Editing a minibinder against Imm6

The target was the immunity protein Imm6 from Streptomyces.

Target sequence: MTREELTNLALSALGQGLADERQEAMGTLATLILRGRANAFGMLHAYALIATRSWVQRHGEADRDGLWVFGAVDEEGADVPIDAVEQHQIFAMRFTVACANDDDAMMAALFEVAAGHPDPFYFPQCAIAVYDLALESLRDVAPDAAP

Starting binder sequence: MLLDEDFSPLDREQVLKALKRAASSKDSSFVMRAKGGGKRFLFRFRKVDPDDDDLDDEERELVQSNKKAQEEVMEELRELR

The two are predicted to dock like this:
């Protein structure tokens, strides 16, 4: 499929999720994933870009030199060990951080490991996690908009 | 970028299964945020200069954790190949 068609479907799935139409969103994701690995990668990349843009908008850290990194904290702000986090959630964070750092080699390596994983259920879990991270980031950007 | 390969029939079946399961769930993939009991985890993203001698302990841990993560991915890729 064209990059424009891929982008439109990826955005449609996010719109469906924001409207609480999760069943429809998952159907749209299935269409993207099952078209092949190149389209699945393009979908993940689109969602990672959206999440990255939301983070930069919220925190303004794009002006600072350095590398994007991630960690997990509880609601009190205490560090949560990465070992306590599900592997597909870790994938989503790692893929999105690689995107934020423009690290194409790391994105490709992460994708290849997930797509080639011996448990075939793992890759779709990773893809859903990348989607959910982007969806969550969009919800965090507009917390108190009045109708 | 990546090779244009179709998923095998088994892989396609697992993709459909995972998405149907996710479609019927009230929780997102970040289930820790939605778990009963009220405790949630937040993921925090930060820009850090890894060569800065003035990093505090939290920043230093994040840099090391992310460097270890990169090494783990490259190890997994080597094992896959």
């Amino acid at each position: 499929m064209t990059r424009e068609e891929l982008t439109n479907l990826a955005l449609s799935a996010l719109g469906q999720g924001l409207a609480d139409e999760r069943q429809e969103a998952m159907g749209t994701l299935a269409t993207l994933i099952l078209r092949g690995r190149a389209n699945a990668f393009g979908m993940l990349h689109a969602y990672a870009l959206i999440a990255t843009r939301s983070w930069v908008q919220r925190h303004g850290e794009a002006d600072r030199d350095g590398l994007w990194v991630f960690g997990a904290v509880d609601e009190e702000g205490a560090d949560v060990p990465i070992d306590a986090v599900e592997q597909h959630q870790i994938f989503a964070m790692r893929f999105t951080v690689a995107c934020a750092n423009d690290d194409d080699a790391m994105m490709a390596a992460l994708f290849e490991v997930a797509a080639g994983h011996p448990d075939p259920f793992y890759f779709p879990q990773c893809a859903i996690a990348v989607y959910d991270l982007a969806l969550e980031s969009l919800r965090d950007v507009a917390p108190d908009a009045a109708p | 970028m990546l090779l244009d390969e179709d998923f095998s029939p088994l892989d396609r079946e697992q993709v459909l299964k995972a998405l149907k399961r996710a479609a019927s769930s009230k929780d997102s993939s970040f289930v820790m945020r939605a778990k009963g009991g009220g405790k949630r985890f937040l993921f925090r993203f930060r820009k850090v200069d890894p060569d800065d001698d003035d990093l505090d302990d939290e920043e230093r841990e994040l840099v090391q954790s992310n460097k270890k993560a990169q090494e783990e991915v490259m190890e997994e890729l080597r094992e896959l190949r």

All structures and binding outcomes here were computed, and none has been checked by experiment.

1. Together, p.Phe30Lys and p.Arg44Tyr were predicted to be neutral. The binder's Phe30, in a loop, had rested against target Gln89, Ala129, Asp132 and Leu133, whereas lysine found no lasting partner. On the binder's strand, Tyr44 kept the backbone hydrogen bond to target Gly71 and extended its packing from Val73 to Gly71 and Ala72. Gain and loss may have cancelled, and the starting design remained the incumbent.

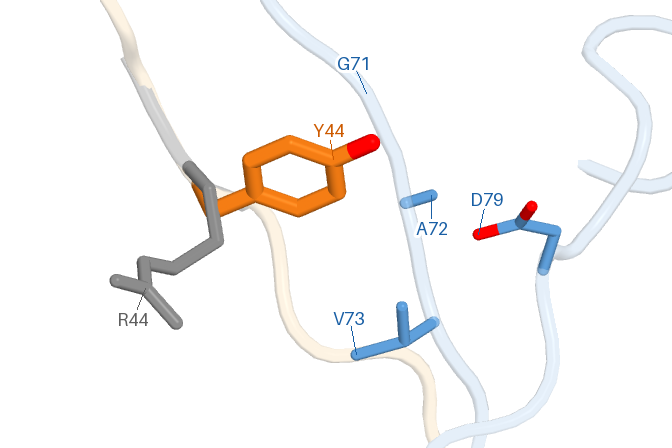
The p.Arg44Tyr edit, with the old side chain in gray, the new one in orange, and target Gly71, Ala72, Val73 and Asp79 in blue. Here and below, any dashes link polar atoms that lie close in one sampled model; a bond that most other predictions lack is treated as absent in the text.

2. With p.Arg21Trp and p.Glu76Trp, predicted affinity was lower. Arg21, in the binder's first helix, had only grazed target Phe121, while Glu76, in the second, had lain against target Val113. The edited binder could not be placed reliably on the target, so no new contacts could explain the loss.

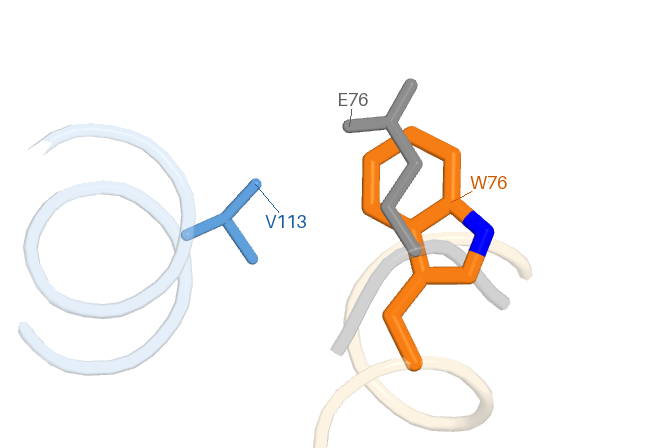
The p.Glu76Trp edit, shown with target Val113.

3. The pair p.Phe7Trp and p.Leu42Lys was predicted to be beneficial and gave a new incumbent. In the binder's N-terminal loop, Trp7 kept phenylalanine's contacts with target Ile33, Gly36, Arg37 and Phe123 and also reached Leu34 and Ala115. It hydrogen bonded to the Ile33 backbone too, as an indole can and a phenyl ring cannot. On the strand, binder Lys42 retained backbone pairing with target Val73 and added a salt bridge to Asp140. Either edit could have contributed.

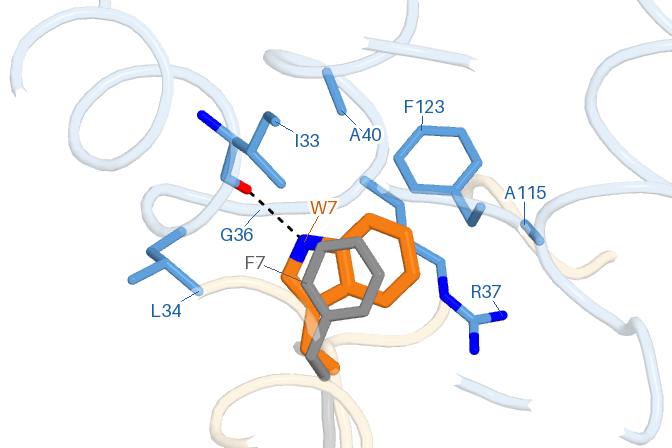
The p.Phe7Trp edit among target Ile33, Leu34, Gly36, Arg37, Ala115 and Phe123.

4. Introducing p.Ala18Met and p.Ser29Arg lowered predicted affinity. In the binder's first helix, Met18 added target Gln125 and Ile128 to alanine's contacts with Phe121 and Pro124. Binder Ser29 had tied its loop to target Gln89 and Asp132 through backbone hydrogen bonds, with another from its hydroxyl to Asp132, but arginine held no stable contact. Losing that small polar anchor was the likelier cause.

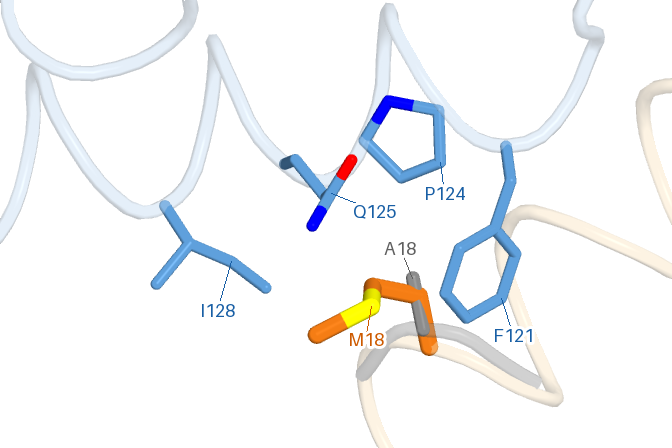
The p.Ala18Met edit beside target Phe121, Pro124, Gln125 and Ile128.

5. The reversion p.Trp7Phe, combined with p.Ala69Tyr, was predicted to be neutral. Binder Phe7 gave up the hydrogen bond to target Ile33 and the packing against Leu34 and Ala115. In the binder's second helix, Tyr69 kept alanine's contact with target Arg94 and added Met106. Either tyrosine compensated or tryptophan's extra contacts were worth little. The incumbent kept Trp7.

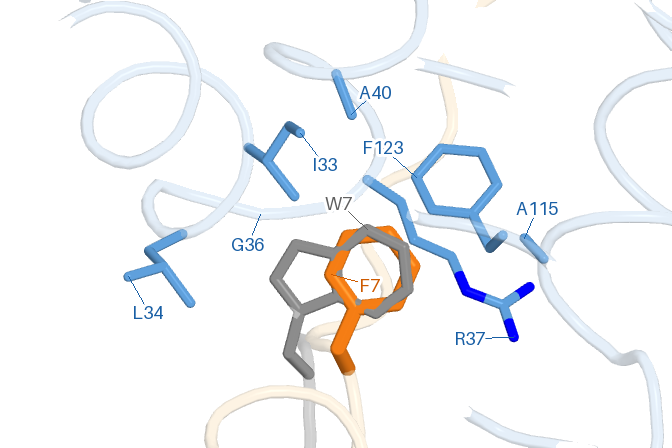
The p.Trp7Phe edit near target Ile33, Leu34, Arg37, Ala115 and Phe123.

6. After p.Leu19Ile and p.Phe30Trp, predicted affinity was about the same. Ile19, in the binder's first helix, met the same target residues as leucine: Met26, Leu29, Ala30 and Ile128. Binder Trp30 spread beyond target Gln89, Asp132 and Leu133 to Met93, Ala129 and Glu136, and hydrogen bonded to the Ala129 backbone. A salt bridge between binder Arg33 and target Glu86 disappeared, possibly offsetting the wider packing. Neither edit was kept.

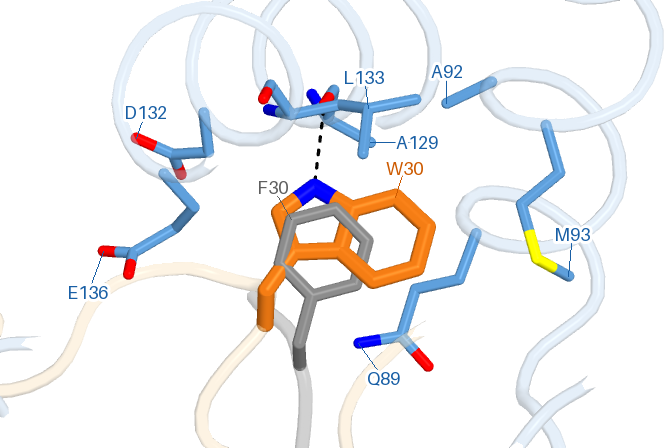
The p.Phe30Trp edit with target Gln89, Met93, Ala129, Asp132, Leu133 and Glu136.

7. Two adjacent strand edits, p.Lys42Met and p.Phe43Tyr, were predicted to be neutral and were not retained. Binder Met42 lost the salt bridge to target Asp140 but preserved backbone pairing with Val73. Binder Tyr43 stayed against target Val85 and Met93, exchanging its packing on Phe70, Ala72 and Gln89 for a hydrogen bond to Gln89. The salt bridge appeared dispensable in this combination.

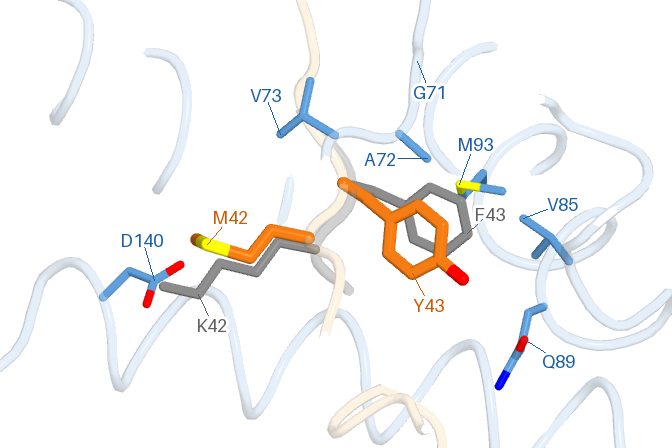
The p.Phe43Tyr and p.Lys42Met edits with target Val73, Val85, Gln89, Met93 and Asp140.

8. Combining p.Lys42Asn with p.Arg81Lys left predicted affinity essentially unchanged, and the incumbent stood. Binder Asn42 held the backbone bond to target Val73 without the bridge to Asp140. At the binder's C-terminus, Lys81 did not maintain arginine's salt bridge to target Glu112. Both ion pairs probably contributed little, as is common when water competes for the charges.

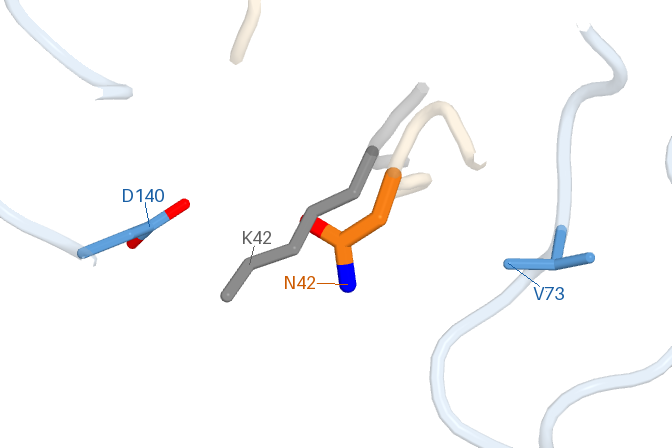
The p.Lys42Asn edit beside target Val73 and Asp140.

9. For p.Asp27Glu with p.Phe45Tyr, the prediction was neutral. Either acid at binder loop position 27 only brushed target Arg22. On the binder's strand, Tyr45 kept phenylalanine's packing against target Trp55, Trp68, Phe70 and Met93, gained His59 and a hydrogen bond to Trp55, and lost Val97 and Leu133. This aromatic pocket seemed to accept a hydroxyl without rewarding it, and the incumbent was unchanged.

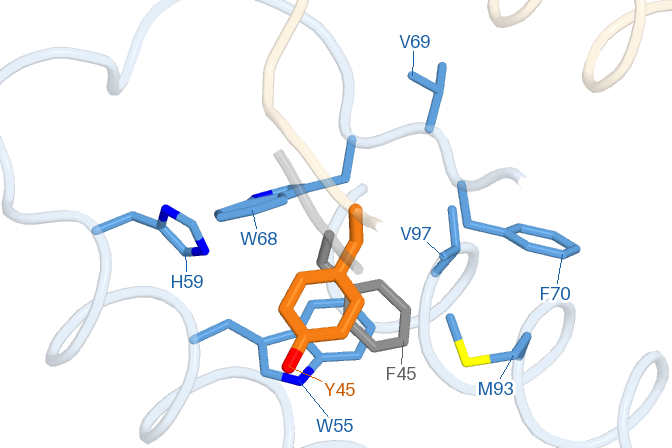
The p.Phe45Tyr edit among target Trp55, His59, Trp68, Phe70, Met93 and Val97.

10. The edits p.Trp7Gln and p.Val31Tyr were predicted to be deleterious. Binder Gln7 retained none of tryptophan's contacts around target Ile33 and Phe123, and nearby binder Glu5 lost its salt bridge to target Arg37. The binder's loop residue Val31 had scarcely reached target Gln89, and tyrosine made no persistent contact. Since phenylalanine had been tolerated at position 7, losing the aromatic ring was a plausible cause, although Tyr31 could not be excluded.

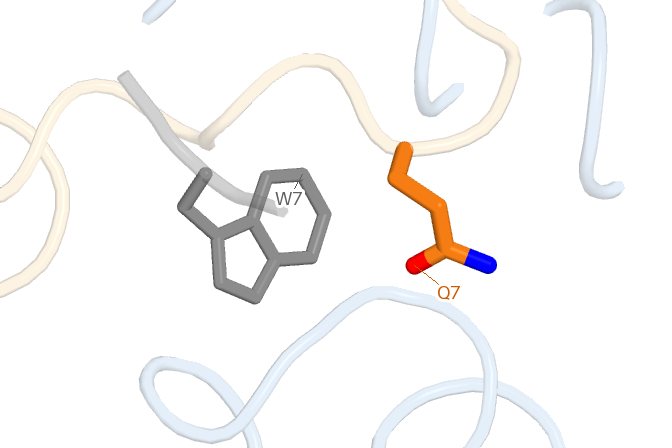
The p.Trp7Gln edit, with the old binder overlaid on the new pose and no target residue near enough to draw.

11. With p.Arg44Phe and p.Pro50Lys, predicted affinity was higher, and both edits entered the incumbent. Binder Phe44 preserved the backbone bond to target Gly71 and the packing against Val73, while adding packing on Trp55, Gly71 and Ala72. A flat ring can lie closely over glycine, which has no side chain in the way. Just beyond the strand, binder Lys50 traded proline's contact with target Leu67 for Asp65 and Gly66, bringing a positive charge near an acid. The trial did not separate these effects.

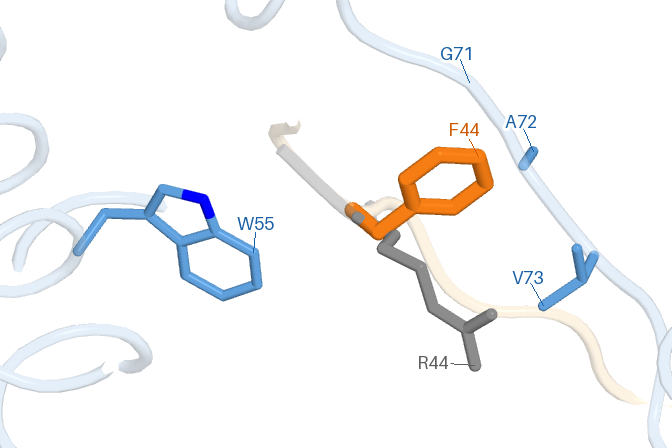
The p.Arg44Phe edit with target Trp55, Gly71, Ala72 and Val73.

12. Pairing p.Ala18Met with p.Phe43Pro was predicted to be neutral, so neither was carried forward. Binder Met18 again reached target Gln125 and Ile128. Binder Pro43 kept target Met93 and gained Leu133, but gave up Phe70, Ala72, Val85 and Gln89. Proline usually suits strands poorly, and the contacts did not explain its tolerance here. The result strengthened the suspicion that Arg29 had caused the loss in trial 4.

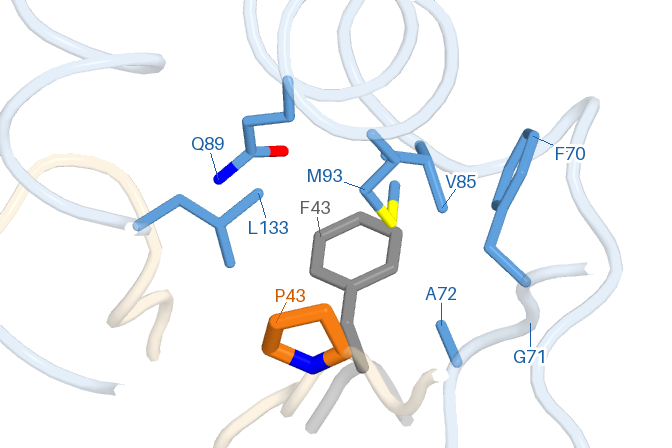
The p.Phe43Pro edit near target Phe70, Ala72, Val85, Gln89, Met93 and Leu133.

13. The strand edits p.Arg46Leu and p.Val48Tyr gave lower predicted affinity. Binder Leu46 and Tyr48 kept their backbone bonds to target Val69 and Leu67, respectively, and both added packing against Val69. Elsewhere, binder Phe30, Lys50 and Asn66 lost packing against target Ala92, Gly66 and Phe70, respectively. The new side chains may have shifted the binder's fit, but the local contacts offered no clear reason for the decline.

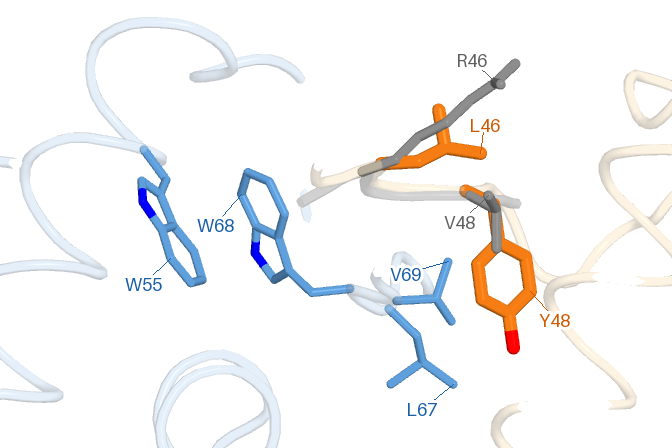
The p.Val48Tyr and p.Arg46Leu edits with target Trp55, Leu67, Trp68 and Val69.

14. After p.Val15Ile and p.Ala69Gly, predicted affinity was far higher, and this design became the incumbent. In the binder's first helix, Ile15 met the same target residues as valine: Ile33, Leu34 and Pro124. In the second, Gly69 almost lost alanine's contact with target Arg94. Isoleucine's extra carbon may have filled the hydrophobic patch better, or glycine may have let its helix settle differently. The contacts did not account for so large a gain, and neither edit was tested alone.

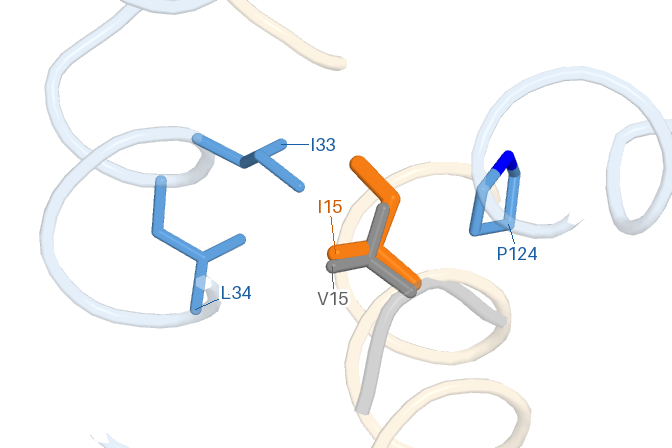
The p.Val15Ile edit beside target Ile33, Leu34 and Pro124.

15. In the binder's second helix, p.Asn66His and p.Glu76Leu made no appreciable difference to predicted affinity. Binder His66 kept target Val69 and gained Leu67, but lost asparagine's packing on Phe70 and its hydrogen bond to that residue's backbone. Binder Leu76 lay against target Val113 just as glutamate had, suggesting little advantage for a nonpolar side chain there. The incumbent stayed.

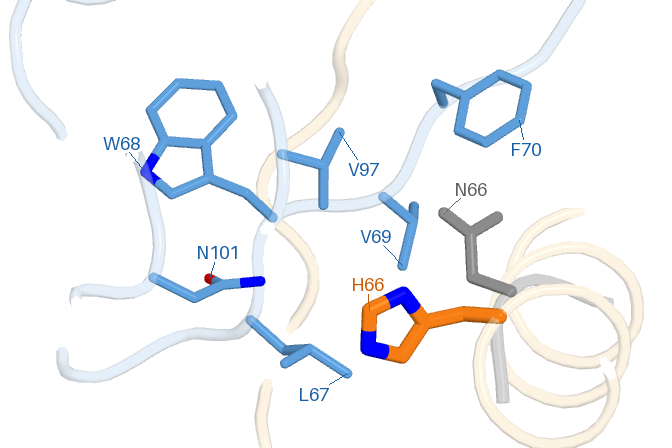
The p.Asn66His edit with target Leu67, Trp68, Val69 and Phe70.

16. The combination of p.Leu3Ile and p.Phe43Pro was predicted to be neutral and was not adopted. In the binder's N-terminal loop, Ile3 reached target Phe41 and Phe111, where leucine had lacked a regular partner. Binder Pro43 retained only target Met93 from phenylalanine's broad footprint. Binder Met32 gained contact with target Val85 and Met93, perhaps covering some of the vacated surface.

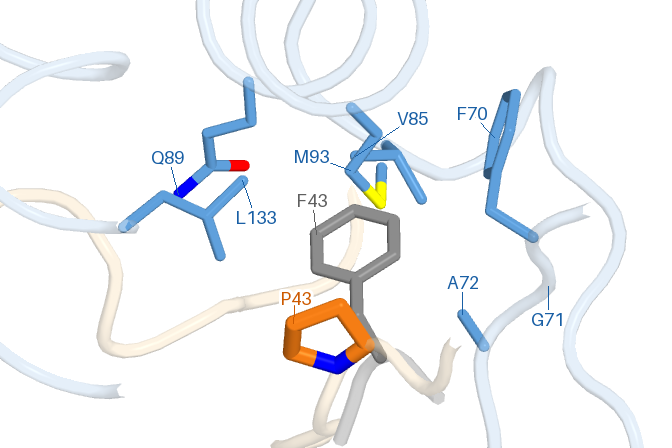
The p.Phe43Pro edit with target Phe70, Ala72, Val85, Gln89 and Met93.

The best design came from trial 14 and had far higher predicted affinity than the start. It carried p.Phe7Trp, p.Val15Ile, p.Leu42Lys, p.Arg44Phe, p.Pro50Lys and p.Ala69Gly.

Final binder sequence: MLLDEDWSPLDREQILKALKRAASSKDSSFVMRAKGGGKRFKFFFRKVDKDDDDLDDEERELVQSNKKGQEEVMEELRELR

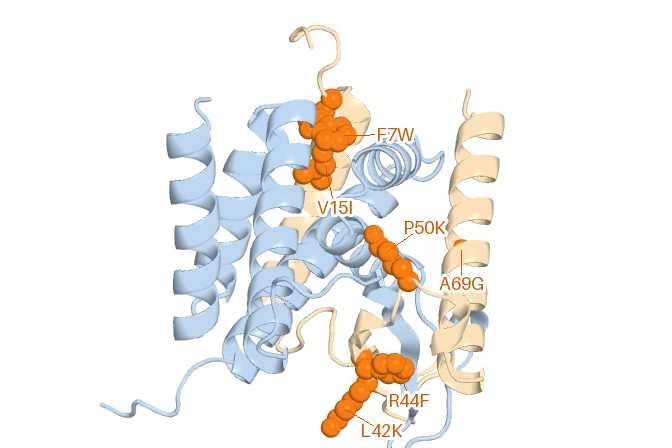
The whole final complex, with the target in pale blue, the binder in pale orange, and side chains that differ from the start as orange spheres.

On the helical surface of Imm6, the predictions favored an aromatic residue at binder position 7, against target Ile33 and Phe123, and branched hydrophobic residues at binder positions 15 and 19. The largest gain came from Ile15 together with Gly69. In the loop after the binder's first helix, the favored design kept a small hydrogen-bonding serine at position 29, facing target Gln89 and Asp132.

The binder's strand paired with the target backbone from Leu67 to Val73 through binder positions 42, 44, 46 and 48. Here the predictions favored Phe44 together with Lys50, which formed a salt bridge to target Asp65 in the final model. Either phenylalanine or tyrosine at binder position 45 suited the pocket lined by target Trp55, Trp68 and Phe70. The binder's Val73, Met74 and Leu77 supplied further nonpolar packing along the target helix from Met106 to Val113, though they were never edited.

Binder positions 30, 42 and 43 tolerated quite different side chains in the pairs tried, and added contacts did not reliably raise predicted affinity. The predictions argued against tryptophans at both 21 and 76, Arg29 with Met18, Gln7 with Tyr31, and Leu46 with Tyr48.